# A nanobody against ketosteroid isomerase

The surface this nanobody covers on Streptomyces ketosteroid isomerase is made almost entirely of β-strands, with aromatic and aliphatic side chains lying among polar and charged ones. All structures and binding outcomes here are computed rather than measured.

Target sequence: MAAVREAFQRWEAGGSFYDILSDDAVWTITGTSPIAGTYTGRQQFLDEVIDPLSDRLSVFVKPTVRGLWVDGDTVFAEWDGHGVAKDGHPYDMTYSWILHMKDGRVTRAVAFLDDNVVTDLWERVPAGR

Starting nanobody: QVQLVETGGGSVQAGDSLTLSCAASERIEGIVLMGWYRQVPGKEREPVAALFLRRDGANYADSVEGRFTISRDNAKNTMYLRMSSLKPEDTAVYYCAAIYRDERGRYYRYWGQGTQVTVSS

Backbone model:
């Protein structure tokens, strides 16, 4: 719990949440959006999810935590992300994350998001600018 | 596939109690978490309470801690939110949700249709 809360606080202050991931962390993004799938390792997740998202935004996602709850080593995070796409339209997303913790780091994560928001962003702001 | 149906909403006075029910259309094996969310028009949906079904761990938003109790009855495939000491700021549409993990390890989320709770001064 404390580690996840601190990671969100660092993100709100301009840092990165994803430093809390273990090197071999596994992320599953549910649904049917262009970023849906399973990513093995922090670096693959950054390269294939975070960087492509960041490349489409002029203002990167700022989190607002709505709920942060725990059961053993499992953390449930409900949070909103707000940014601005390079075409000037807002990027507004509601996220639900299930985070599995070990030794203060995230080793597995599952993300629920609005597929239409991601799909719309990918269609409006293609890769490579 | 799975349907969640909320009941028990209504109009009450501040200080009253109300119990919401969320019934699943079929027995749900593999449920990881069930929860209640609420939404005021023009605002984002916010989490209210969650029950982690592995250990029956209950968690609450700070605004409802001590006033609301989440529980379940597996025989009826039903989750409950017992709301006491209701305040006008508890007025919202309340939604239940369930997160399910299948035998392949895939996660799905189902939402109910919502039930209105109105608390008058």
């Amino acid at each position: 719990m404390a580690a996840v809360r601190e990671a969100f606080q660092r993100w709100e202050a301009g840092g990165s949440f994803y430093d809390i991931l273990s090197d071999d962390a596994v992320w599953t993004i549910t649904g049917t959006s262009p970023i849906a799938g399973t990513y093995t390792g922090r670096q693959q997740f950054l390269d294939e999810v975070i960087d492509p998202l960041s490349d489409r935004l002029s203002v990167f996602v700022k989190p607002t935590v709505r709920g942060l709850w725990v059961d053993g080593d499992t953390v449930f995070a409900e949070w909103d992300g707000h940014g601005v796409a390079k075409d000037g339209h807002p990027y507004d997303m509601t996220y639900s994350w299930i985070l599995h913790m070990k030794d203060g780091r995230v080793t597995r994560a599952v993300a629920f998001l609005d597929d239409n928001v991601v799909t719309d962003l990918w269609e409006r702001v293609p890769a490579g600018r | 596939q799975v349907q969640l149906v909320e009941t028990g909403g209504g109009s009450v006075q501040a200080g009253d109690s109300l119990t919401l029910s969320c019934a699943a259309s079929e027995r749900i094996e593999g449920i990881v978490l069930m929860g209640w969310y609420r939404q005021v028009p023009g605002k984002e949906r916010e989490p209210v309470a969650a029950l982690f079904l592995r250990r029956d761990g209950a968690n609450y938003a700070d605004s409802v801690e001590g006033r609301f109790t989440i529980s379940r009855d597996n025989a009826k495939n039903t989750m409950y939110l017992r709301m006491s000491s209701l305040k006008p700021e508890d007025t919202a549409v309340y939604y239940c949700a369930a997160i399910y993990r299948d035998e392949r390890g895939r996660y799905y989320r189902y939402w109910g249709q919502g039930t209105q709770v109105t608390v008058s001064s």

Numbering runs sequentially along each chain, not by an antibody scheme, and residues belong to the binder unless marked as the target's.

At the start, framework Y37 hydrogen bonds to target E78, and P47 rests against target R66, W69 and E78. In CDR2, A50, F52 and N59 gather around target W69, while L33 of CDR1 meets target F76. CDR3 places I99, Y107 and R109 over the region around target I98 and F112. Each step mutates the parent sequence, meaning the best design so far.

1. The mutations I to W at position 99, Y to K at position 108 and R to T at position 109 give a far poorer predicted binder. In the parent, I99 sits against target F76, I98 and F112, R109 hydrogen bonds to target S96, and Y108 only grazes target F112. The variant cannot be placed reliably. Tryptophan may crowd the hydrophobic patch, and threonine is probably too short to replace arginine.

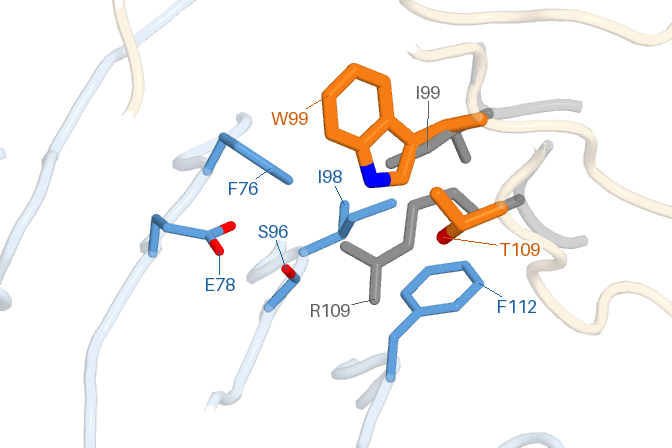
I to W at position 99 and R to T at position 109 are overlaid on the parent's pose, old side chains gray, new ones orange, and target F76, E78, S96, I98 and F112 blue. Here and below, any dashes link polar atoms that lie close in one sampled model; the discussion ignores those that don't recur across predictions.

2. With I to V at position 99 and R to N at position 109, the nanobody is predicted to bind far worse. No convincing complex emerges. Both side chains shorten, so valine may underfill the space by target F76 and I98, while asparagine may fall short of target S96.

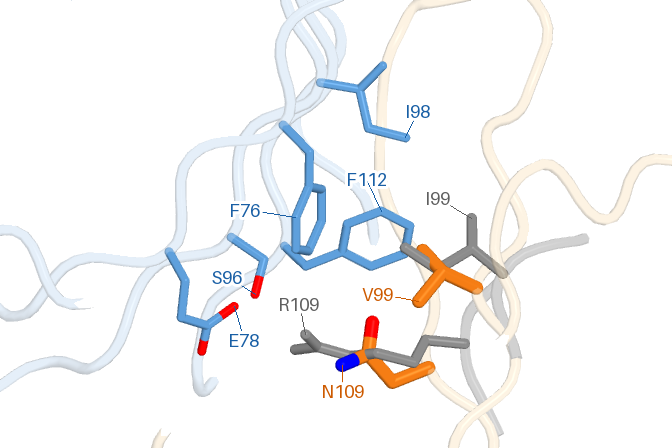
I to V at position 99 and R to N at position 109 appear on the parent's pose with target F76, E78, S96, I98 and F112.

3. Changing R to S at position 55 and G to R at position 57 is predicted to be beneficial, and both mutations enter the parent sequence. Where R55 leaned on target D71, S55 hydrogen bonds to it. R57 adds a salt bridge to the same aspartate from a position that had no lasting contact. Better pairing of this carboxylate with CDR2 plausibly outweighs F52 losing target F76 and Y107 losing target F112.

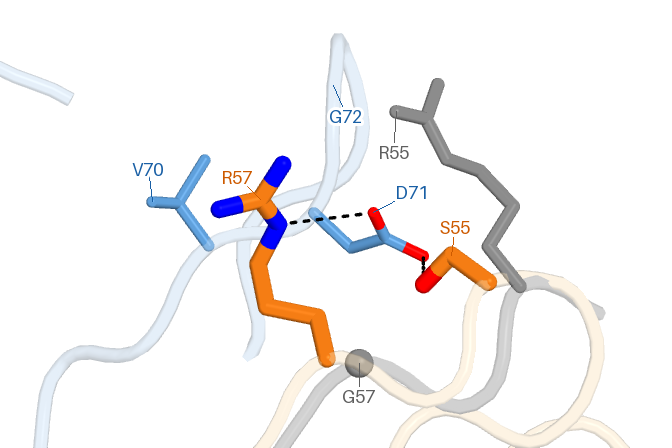
R to S at position 55 and G to R at position 57 are shown with target V70, D71 and G72.

4. Mutating Y to E at position 107 and Y to V at position 108 is predicted to be strongly deleterious. The parent's Y107 lies on target I98 and V110 and hydrogen bonds to target H100, whereas Y108 is peripheral. The variant's placement is uncertain, but a carboxylate would probably be costly to bury against those aliphatic side chains.

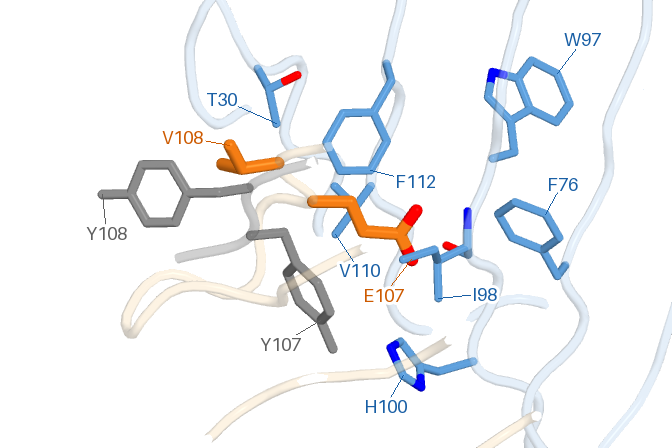
Y to E at position 107 and Y to V at position 108 appear on the parent's pose with target T30, F76, W97, I98, H100, V110 and F112.

5. The pair Y to H at position 107 and R to P at position 109 makes a much poorer predicted binder. With no dependable pose, the reasons are inferred: histidine offers target I98 and V110 less hydrophobic surface, and proline cannot donate a hydrogen bond to target S96 and may distort CDR3.

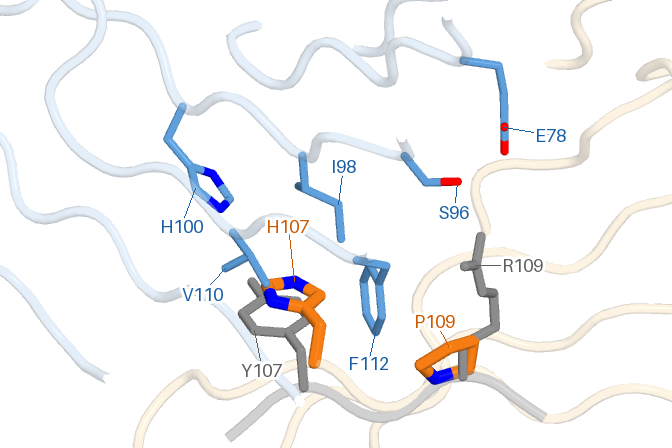
Y to H at position 107 and R to P at position 109 appear on the parent's pose with target E78, S96, I98, H100, V110 and F112.

6. With F to W at position 52 and L to A at position 53, the design is predicted to bind better and becomes the parent sequence. W52 keeps target V70 and D71, gives up target W69 and reaches target T74 and F76, while R57 loosens against target D71. The broader indole seems to span the strands well. Position 53 makes no stable contact either way, though an indirect contribution remains possible.

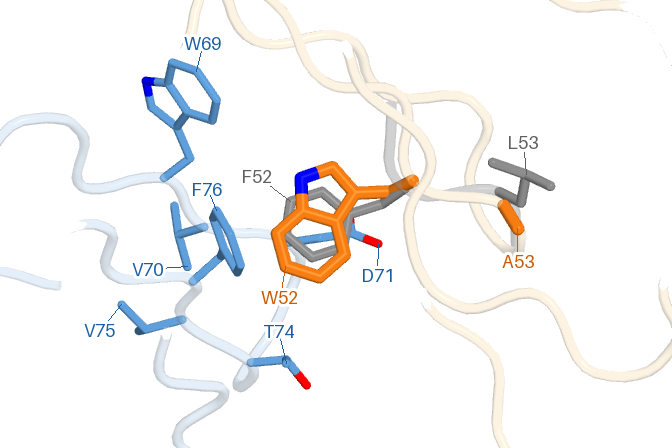
F to W at position 52 and L to A at position 53 are shown with target W69, V70, D71, T74, V75 and F76.

7. Together, R to T at position 57 and Y to W at position 107 are predicted to be neutral, so the parent sequence stays. T57 replaces arginine's glancing contact with a hydrogen bond to target D71. W107 covers target I98, V110 and F112, as tyrosine does in this parent. Both appear tolerated, although opposing effects could cancel.

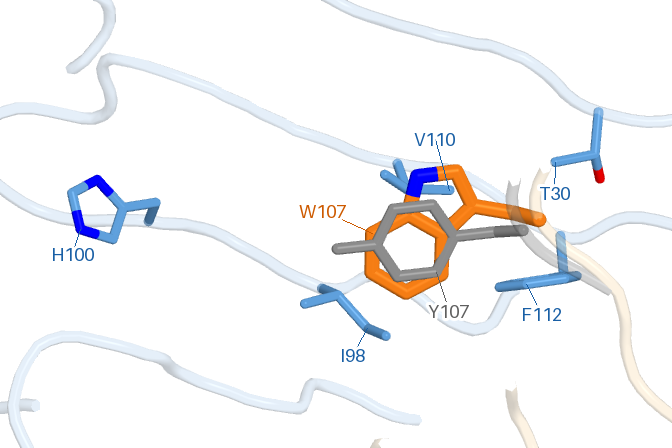
Y to W at position 107 is shown with target T30, I98, H100, V110 and F112.

8. This step combines L to Y at position 33, N to D at position 59 and Y to W at position 108, and the variant is predicted to bind far worse. It has no trustworthy pose. Tyrosine may fit poorly where L33 meets target F76, and aspartate would bring a negative charge beside target W69. The parent's marginal contact at position 108 explains little.

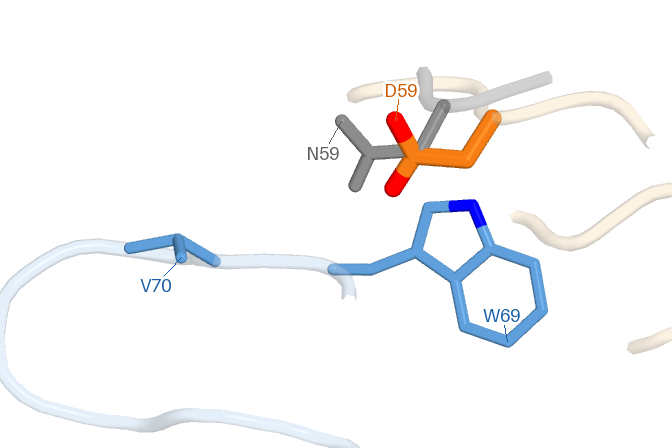
N to D at position 59 is shown with target W69 and V70.

9. Changing L to W at position 33 and R to H at position 109 yields a poorer predicted binder. W33 keeps target F76 and adds target W69, while H109 stays on target F112 but loses the hydrogen bond to target S96. New contacts appear elsewhere, including a salt bridge from R45 to target E78. The lost bond or the bulk at position 33 may cost more than these additions repay.

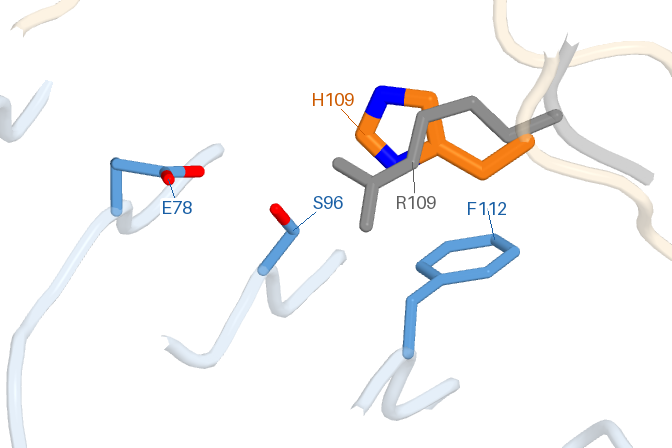
R to H at position 109 is shown with target E78, S96 and F112.

10. The mutations R to K at position 57 and N to R at position 59 are predicted to be strongly deleterious. K57 gains a hydrogen bond to the backbone of target V70, and R59 rests on target W69 as asparagine did. These contacts do not explain the loss.

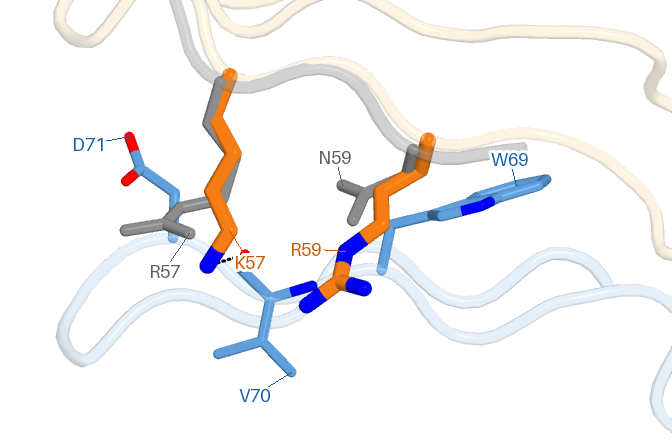
R to K at position 57 and N to R at position 59 are shown with target W69, V70 and D71.

11. A variant carrying A to Y at position 50 and Y to A at position 107 is a far poorer predicted binder. Its orientation is unresolved. A50 already touches target W69, so a ring may not fit there, while alanine at position 107 would leave target I98, V110 and F112 largely uncovered.

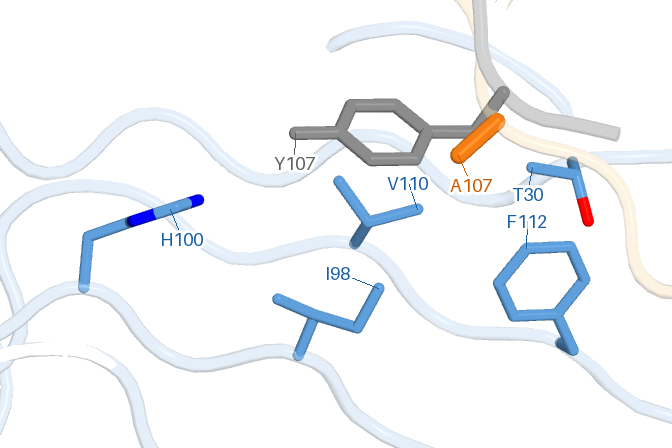
Y to A at position 107 appears on the parent's pose with target T30, I98, H100, V110 and F112.

12. After L to R at position 33 and Y to V at position 107, the nanobody is predicted to bind much worse. It finds no well-defined placement. Arginine would put a charge where leucine meets target F76, and valine, although hydrophobic, probably lacks the reach to cover target I98, V110 and F112.

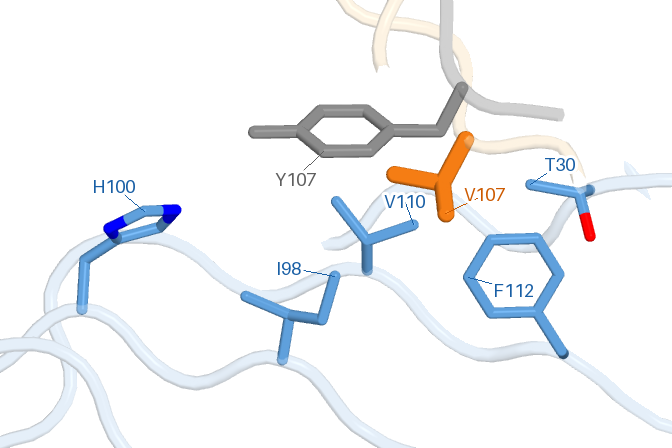
Y to V at position 107 appears on the parent's pose with target T30, I98, H100, V110 and F112.

13. Combining Y to Q at position 107 with R to M at position 109 is predicted to be highly deleterious. The complex is too uncertain to read, but the chemistry looks mismatched: glutamine brings an amide to the hydrophobic patch, and methionine has neither arginine's charge nor a side-chain donor for target S96.

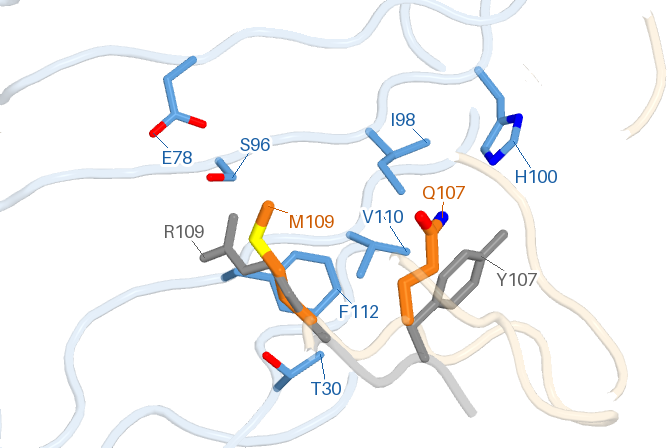
Y to Q at position 107 and R to M at position 109 appear on the parent's pose with target E78, S96, I98, V110, F112 and their neighbors.

14. Mutating S to K at position 55 and Y to M at position 107 produces a far poorer predicted binder. K55 loses serine's hydrogen bond to target D71, although R54 now forms a salt bridge there. M107 retains target I98 and V110 but loses target F112. Either loss could matter, and the latter suggests that a flexible chain substitutes poorly for a ring.

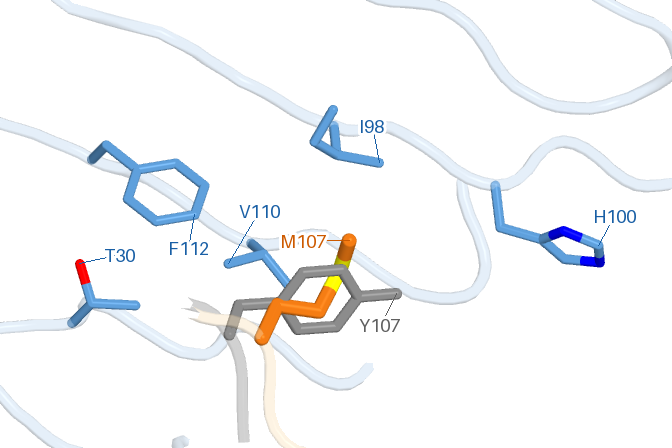
Y to M at position 107 is shown with target T30, I98, H100, V110 and F112.

15. With L to I at position 33, Y to W at position 107 and R to K at position 109, the design is a better predicted binder and becomes the parent sequence. I33 keeps target F76 and adds target I98, and W107 preserves tyrosine's packing. K109 retains the hydrogen bond to target S96 and the contact with target F112, and adds a salt bridge to target E78. Fuller packing and charge pairing are both plausible causes, but no mutation is tested alone.

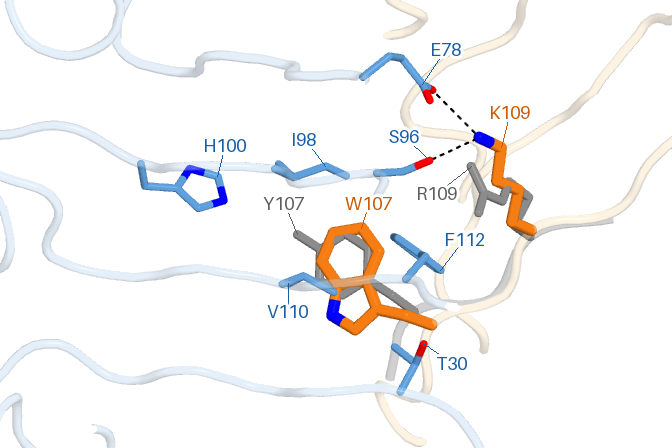
Y to W at position 107 and R to K at position 109 are shown with target T30, E78, S96, I98, H100, V110 and F112.

16. The variant with A to I at position 50 and R to T at position 57 is predicted to bind far worse. It lacks a reliable pose. In the parent, A50 touches target W69, while R57 hydrogen bonds to the backbone of target V70 and lies against target D71. Since T57 appears tolerated in step 7, crowding at position 50 is the likelier cause, though the background differs.

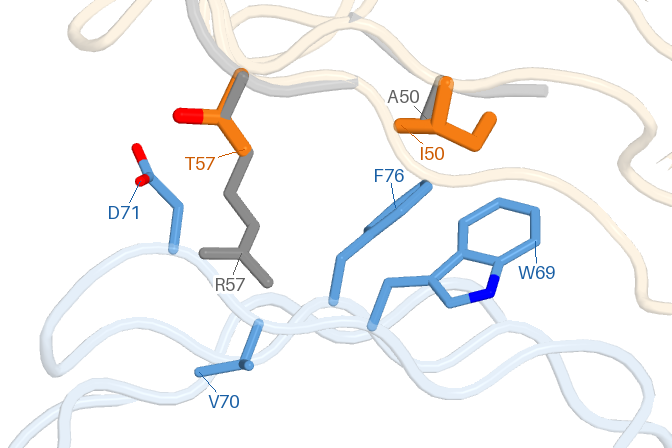
A to I at position 50 and R to T at position 57 appear on the parent's pose with target W69, V70, D71 and F76.

The best design comes from step 15 and also carries the mutations of steps 3 and 6. It is predicted to bind far better than the start, with a confidently modelled interface.

Final nanobody: QVQLVETGGGSVQAGDSLTLSCAASERIEGIVIMGWYRQVPGKEREPVAALWARSDRANYADSVEGRFTISRDNAKNTMYLRMSSLKPEDTAVYYCAAIYRDERGRWYKYWGQGTQVTVSS

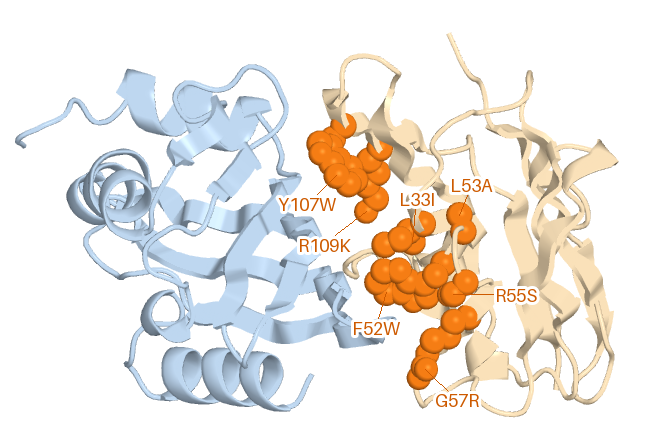
The whole final complex is shown with the target pale blue, the binder pale orange and side chains that differ from the start as orange spheres.

For this target, the predictions favor close hydrophobic cover of the strands, with polar partners around it. I33 and I99 supply branched aliphatic chains for target F76 and I98, and W52 extends a broad ring toward target T74 and F76. Position 107 does best with a large aromatic, tyrosine or tryptophan, over target I98, V110 and F112. Target D71 suits hydrogen-bond donors at positions 55 and 57. Position 109 favors a long cation that reaches target S96, with lysine also pairing with target E78. Y37 and P47 keep their framework contacts, but their importance is untested.

The predictions argue against enlarging A50 or charging N59 beside target W69, against aromatic or charged residues at position 33, and against resizing I99, giving up the large ring at position 107 or removing the cation at position 109. Because mutations always come in combination, these preferences are inferences, best supported at positions 107 and 109.